Student: The target is a CENP-V/GFA domain-containing protein from Dikarya: MKLTGSCYCRAIEYELNLGSPDDARTSLCHCHNCKKVFGGNYGLTAKVSKDSFHYTKGKPKEHVMDNGSGVNVFREFCDTCGSFILEYGEPVKDKFRYIVWGSLDNPEALPPKGEFFCKERMTWMPEIPNVFHKQEVKE

The starting minibinder is: DLEDDPNSYEFRFEVDGEVVSGYVNPRNIDELLELIEALRASGLLTADQLDELEHVHDAAARGHR

Predicted structure:
Amino acid sequence: MKLTGSCYCRAIEYELNLGSPDDARTSLCHCHNCKKVFGGNYGLTAKVSKDSFHYTKGKPKEHVMDNGSGVNVFREFCDTCGSFILEYGEPVKDKFRYIVWGSLDNPEALPPKGEFFCKERMTWMPEIPNVFHKQEVKE
Amino acid sequence: DLEDDPNSYEFRFEVDGEVVSGYVNPRNIDELLELIEALRASGLLTADQLDELEHVHDAAARGHR
Repeated sequence: MKLTGSCYCRAIEYELNLGSPDDARTSLCHCHNCKKVFGGNYGLTAKVSKDSFHYTKGKPKEHVMDNGSGVNVFREFCDTCGSFILEYGEPVKDKFRYIVWGSLDNPEALPPKGEFFCKERMTWMPEIPNVFHKQEVKE
Repeated sequence: DLEDDPNSYEFRFEVDGEVVSGYVNPRNIDELLELIEALRASGLLTADQLDELEHVHDAAARGHR
């Protein structure tokens, strides 16, 4: 199956080539870093193999930073409109990409499968039903 | 000791009443990935147990905290 996506202004476009929806794993993360990076309640990404993803138009700008864990995290975004496209950590740079779910043209194709750091969920939000849940890193 | 390491992430679930648990961090993350793929191919774990392992691996690989 072929999926497409872009930044808000469409200066950057990409394709995902998956065998099925099960080749992607979409998850929500309530951790502090995700709240800051995504500028919202949580981060929502579709995990895919690196080989399933390629840009078809434009090129992103990259930001690299250690989140304090000893792991550099690479984040790619459109420097024209600011849209966040994907991230990945150094240990998996040759294996996986974590696509910002909202950058997909048809995000319903890759529904969430898990909710992580649920202990950090804002008290005014309900939990996501019918998905895997983990409260924190050590429980 | 990975249990006391602030950069480690715990997985924990039950298989036939037995607790299976462990820790992951950037130093062992490739080994865990190989284990996850082998366990998925084996059919020994439920979807929820595999989800536990995958999310802990992703959190460690991305430095989420």

All structures and binding effects here are predictions from modelled interfaces, not measurements.

The first trial is E10D+L33Y+H55N. Binder E10 pairs backbones with target V137, L33 rests against target K95 and F96, and H55 against target F116. What happens?

Tutor: The combination is predicted to be deleterious, and the model cannot place the variant reliably. Three contact sites change together, so none can be singled out. The starting design remains the parent, the design that later edits build on.

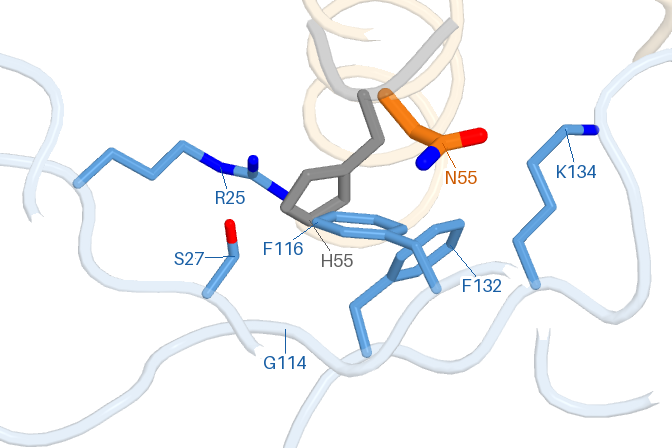
H55N near target F116 and F132, with the old side chain gray, the new one orange and target residues blue. Throughout, dashed lines are the polar contacts of just the one model drawn; the discussion ignores those that don't recur across predictions.

Student: What about H55L+H64Q? H55 again touches target F116, while H64, in the binder's tail, lies against target C29, C31, C34 and F117.

Tutor: This is predicted to be neutral, so the parent stays. L55 reaches target F132 as well as F116, and Q64 keeps the cysteines but leaves F117. Binder E54 also loses its salt bridge to target R25. Gains and losses may cancel.

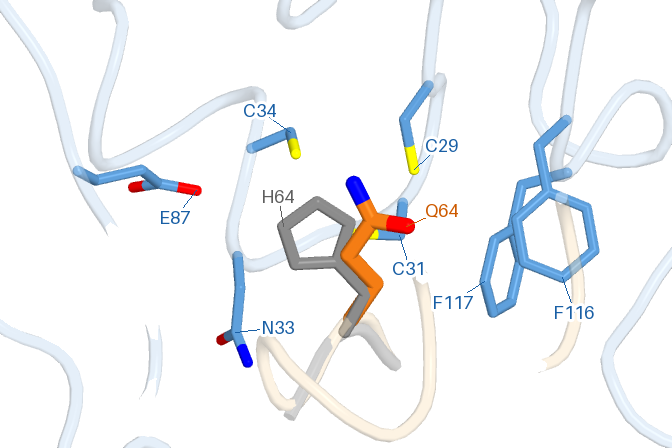
H64Q beside target C29, C31, C34 and F117.

Student: In R12E+E54Q+G63L, R12 has no lasting target contact, E54 pairs with target R25, and the backbone of G63 hydrogen-bonds to target N33.

Tutor: That variant is much less likely to bind, by the model, and has no dependable pose. Glutamine cannot form the salt bridge, and leucine may restrict a backbone shape that glycine allows. Either could contribute.

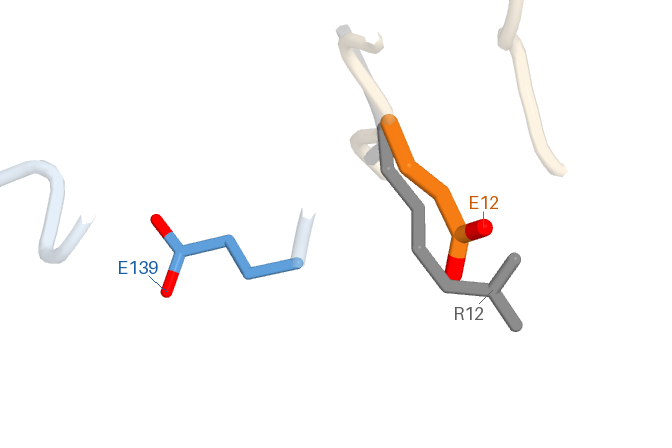
R12E near target E139, with the variant overlaid on the parent's pose.

Student: And P26A+D51M+H64Q? P26 touches target V71, D51 on helix 2 touches target F132, and H64 meets the target's cysteines and F117.

Tutor: It is a better predicted binder and becomes the parent. A26 has no steady contact here, Q64 keeps the histidine's partners, and M51 spreads across target R25, K113, F116 and F132. Methionine plausibly suits aromatic rings and the hydrocarbon stems of basic residues better than aspartate does, though its effect is not isolated.

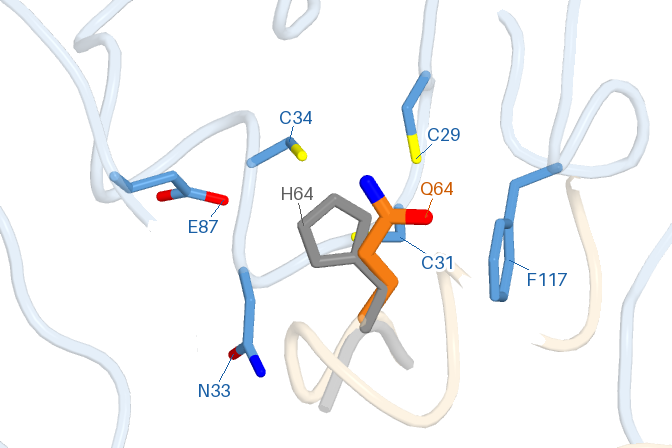
H64Q among target C29, C31, C34 and F117.

Student: Now E10M+M51H+A60G+R65H. E10 bonds to target K134 and V137, M51 covers the patch around target F132, A60 grazes target V71, and R65 pairs backbones with target H32 and N33.

Tutor: These edits are expected to hurt badly, and no trustworthy arrangement emerges. Histidine may cover the patch less well, and glycine tends to destabilize a helix, but the causes cannot be separated.

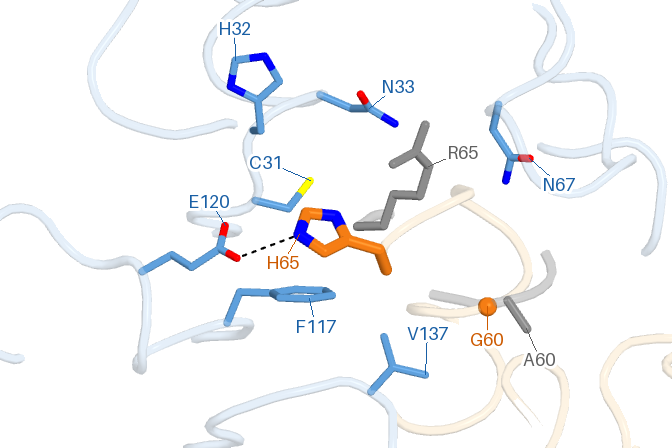
R65H and A60G, with target H32, N33, N67 and V137.

Student: How does V56I+D58S fare? V56 leans on target K134, and D58 forms salt bridges with target R25 and K47 and a hydrogen bond with Y98.

Tutor: It is predicted to be harmful, with the binder's placement left uncertain. Isoleucine adds only a little bulk, whereas serine removes a negative charge between two positive ones. That makes D58S the likelier cause, by inference.

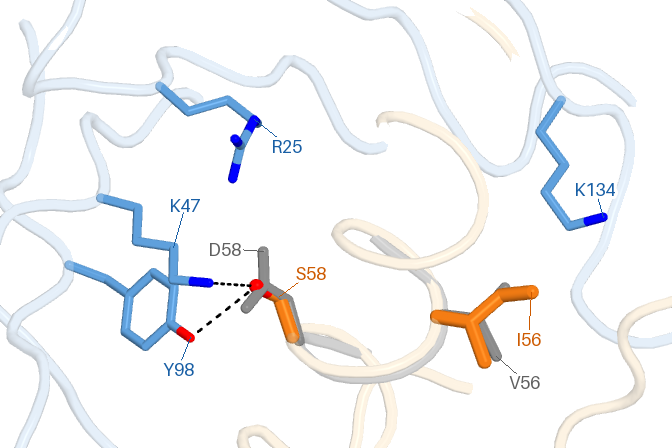
D58S and V56I, with target R25, K47, Y98 and K134.

Student: Next is H55L+H57F, both on helix 2. H55 sits against target F116, and H57 only brushes target V92.

Tutor: The pair is predicted to be beneficial and is carried forward. L55 now contacts target F132, and F57 settles against target V92 and F96, a nonpolar surface suited to a phenyl ring. H55L was part of a neutral trial earlier, which points toward F57, although the other edits and the parent differed.

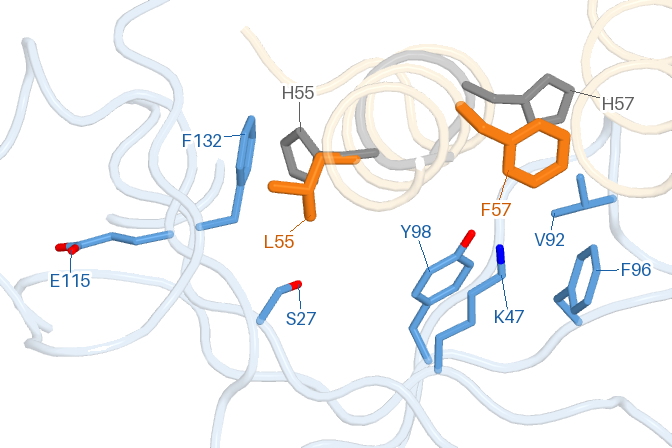
H55L and H57F, with target V92, F96 and F132.

Student: Then N7I+E10V+D58F+R65K. N7 touches target S69, E10 runs along the target's C-terminal stretch, D58 engages target R25, K47 and Y98, and R65 meets target H32, N33, G68 and S69.

Tutor: This is a far poorer predicted binder, with no reliable pose. Phenylalanine at 58 gives up the salt bridges, as serine did, and adds bulk in a charged site. The other edits may share responsibility.

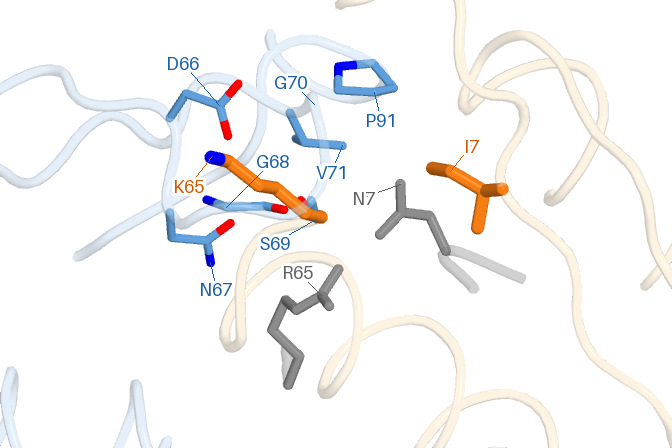
R65K and N7I near target N67, G68 and S69, with the variant overlaid on the parent's pose.

Student: What of E10Q+F11Y, on strand 1? E10 bonds through backbone atoms with target K134, V137 and E139 and lies against K138. F11 has no regular target partner.

Tutor: It is expected to help, and becomes the parent. Q10 keeps all the glutamate's contacts, and Y11 just reaches target K134. Backbone bonding needs no side-chain charge, which may be why glutamine fits, but the contacts hardly explain the gain.

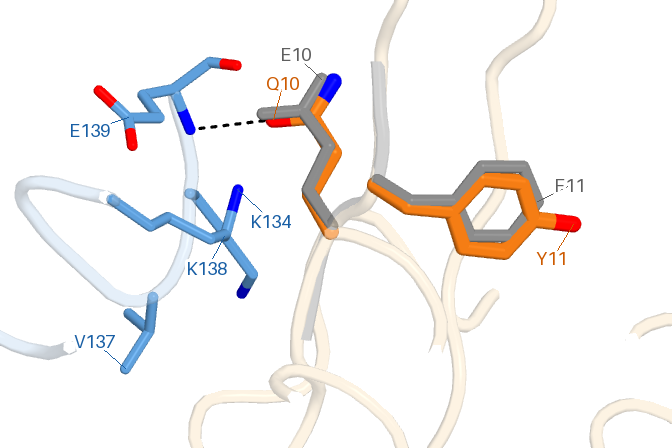
E10Q and F11Y alongside target K134, V137, K138 and E139.

Student: In E54K+A61E, E54 has salt bridges to target R25 and K47, and A61 rests on target V92. What does the model say?

Tutor: The edits are predicted to be strongly deleterious. E61 gains a salt bridge to target K47 and a hydrogen bond to Y98, but K54 puts a positive charge beside target R25. Trading attraction for repulsion there probably outweighs the new bonds.

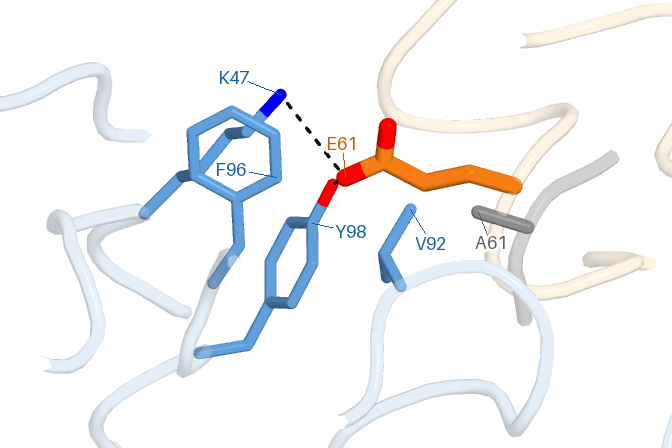
A61E with target K47, V92, F96 and Y98.

Student: And E14V+I29V? E14 makes no persistent target contact, and I29, on helix 1, skims target P91.

Tutor: They are predicted to be harmless but no improvement, so the parent stays. V14 also lacks a partner and V29 still skims P91, which fits positions at or beyond the edge of the interface.

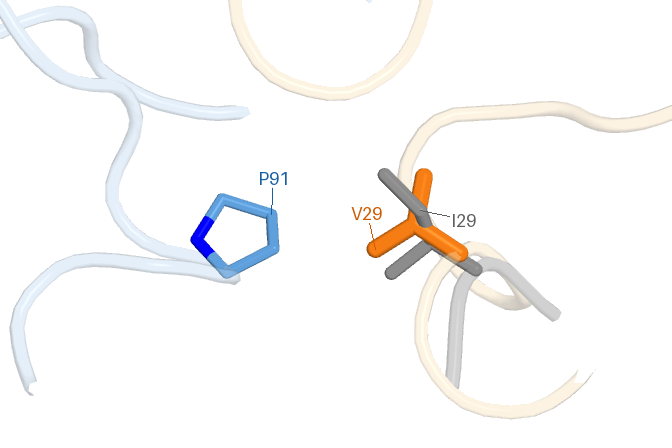
I29V next to target P91.

Student: Now Y23A+L55R+D58A. Y23 lies against target K138, L55 against target F116 and F132, and D58 holds target R25, K47 and Y98.

Tutor: By the model, this variant is far less likely to bind, and its position is unresolved. It removes an aromatic contact, puts a charge on a nonpolar patch and deletes the acid at 58. Each is a plausible cost.

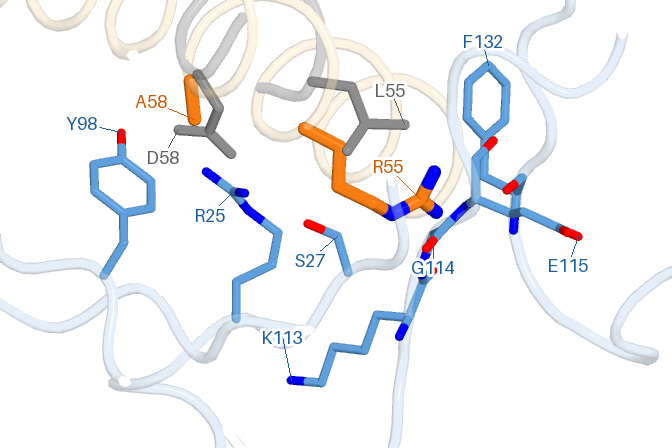
L55R and D58A near target R25, Y98 and F132, with the variant overlaid on the parent's pose.

Student: What about A61R+R62E? A61 touches target V92. R62 forms a salt bridge with target E87, hydrogen-bonds to T45 and N67, and lies against Y98.

Tutor: That is predicted to be very harmful, and the model finds no convincing fit. In the parent's arrangement, E62 would face the negative target E87, while R61 could approach the positive target K47. Both charges seem mismatched.

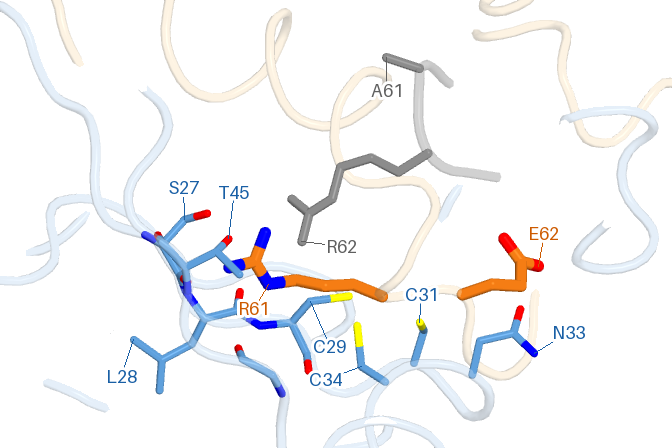
A61R and R62E near target C29, C31 and T45, with the variant overlaid on the parent's pose.

Student: Next, D30E+E52Q+R62G+Q64A. D30 barely reaches target K95, E52 pairs with target K134 and touches F132, R62 engages target T45, E87 and Y98, and Q64 lies on the target's cysteines and F117.

Tutor: The set is expected to hurt greatly. E30 gains a salt bridge to target K95, but Q52 loses the one to K134, G62 has only a backbone bond to Y98, and A64 loses steady contact. Stripping so much from the binder's C-terminal end likely costs more than E30 returns.

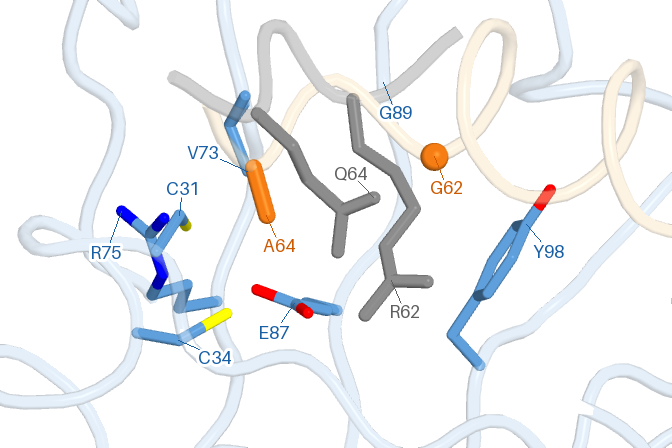
R62G and Q64A, with target C31, C34, E87 and Y98.

Student: How about D48S+A61H? D48 sits against target F132 and A61 against target V92.

Tutor: The predicted effect is neutral, and neither edit is kept. S48 mostly withdraws from F132, while H61 adds contacts with target N67, P91 and Y98. Position 61 apparently has room for a ring, though any benefit may be offset at 48.

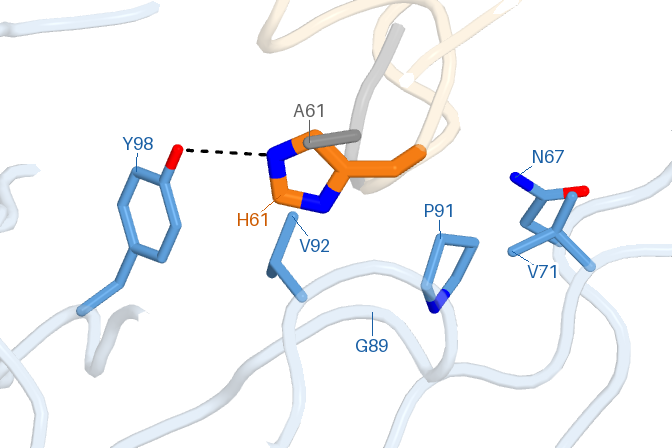
A61H among target N67, P91, V92 and Y98.

Student: Then S8A+V15L+N28T+I29V. S8 hydrogen-bonds to target K138, I29 skims target P91, and V15 and N28 have no stable target contacts.

Tutor: This is predicted to be helpful and becomes the parent. A8 loses the hydrogen bond, V29 still skims P91, and L15 and T28 gain no partners. The contacts do not explain the result; an effect on the binder's own fold is possible.

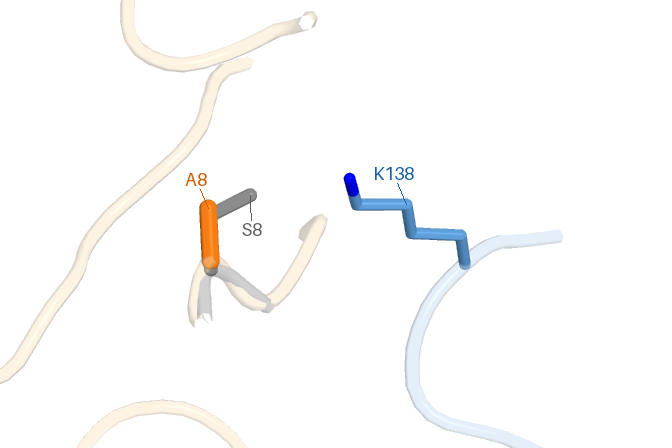
S8A beside target K138.

Student: In R12V+L55S+F57W+R65A, R12 grazes target E139, L55 touches target F116 and F132, F57 touches target V92 and F96, and R65 meets target H32, N33 and S69.

Tutor: It is a much poorer predicted binder. V12 loses its slight contact, S55 leaves F132, and A65 keeps its backbone bonds but leaves S69. W57 adds target K47. Binder Q10 also loses its bonds to target K134 and V137, so weaker packing and a loosened strand may both contribute.

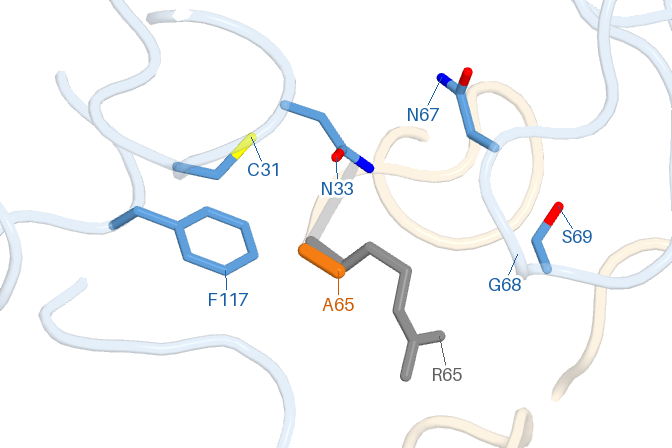
R65A near target N33, G68 and S69.

Student: And D5E+E52L? D5 has a backbone hydrogen bond with target K138, while E52 lies against target F132 and forms a salt bridge with K134.

Tutor: These are predicted to be highly deleterious, leaving no credible pose. D5E preserves charge, whereas E52L removes the partner of target K134, as E52Q did. That suggests the acid matters, though neither edit at 52 comes alone.

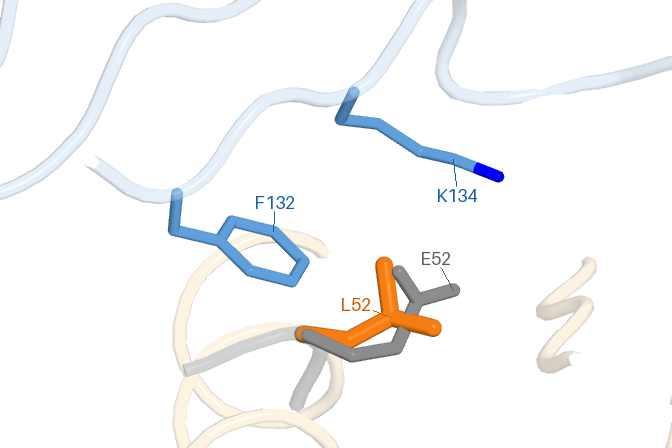
E52L beside target F132 and K134.

Student: Which design is best overall?

Tutor: The current parent, carrying S8A+E10Q+F11Y+V15L+P26A+N28T+I29V+D51M+H55L+H57F+H64Q. It is a far better predicted binder than the start, and its modelled interface is confident: DLEDDPNAYQYRFELDGEVVSGYVNARTVDELLELIEALRASGLLTADQLMELELVFDAAARGQR

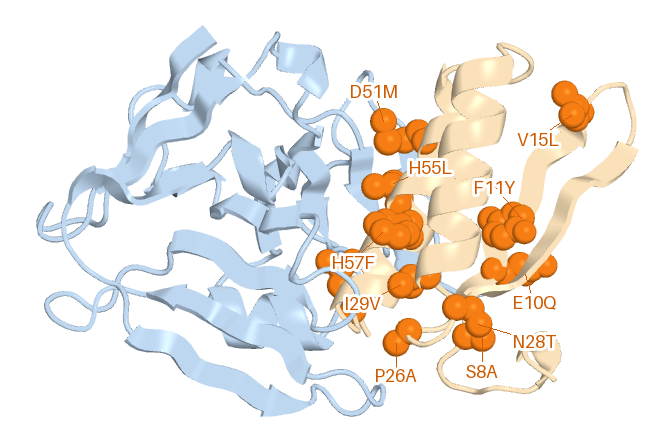
The whole final complex, with the target pale blue, the binder pale orange and side chains that differ from the start as orange spheres.

Student: So what does this target want from a binder?

Tutor: The predictions favor a helix that combines matched charges with nonpolar packing. Binder E54 and D58 face target R25 and K47, E52 faces target K134, and R62 faces target E87. Between them, M51 and L55 cover the surface around target F132 and F116, and aromatic F57 lies on target V92 and F96, beside binder L33.

At the edges, the predictions favor backbone pairing from binder Q10 to target V137 and from R65 to target H32 and N33, with a side chain at 64 long enough to reach the target's cysteines. Glutamine and histidine both do.

Avoid removing or reversing the charges at 52, 54, 58 and 62, or putting serine, asparagine or arginine at 55. Every variant doing so is a poorer predicted binder, even when it gains a salt bridge elsewhere. Because edits always come in groups, these position-by-position preferences remain inferences.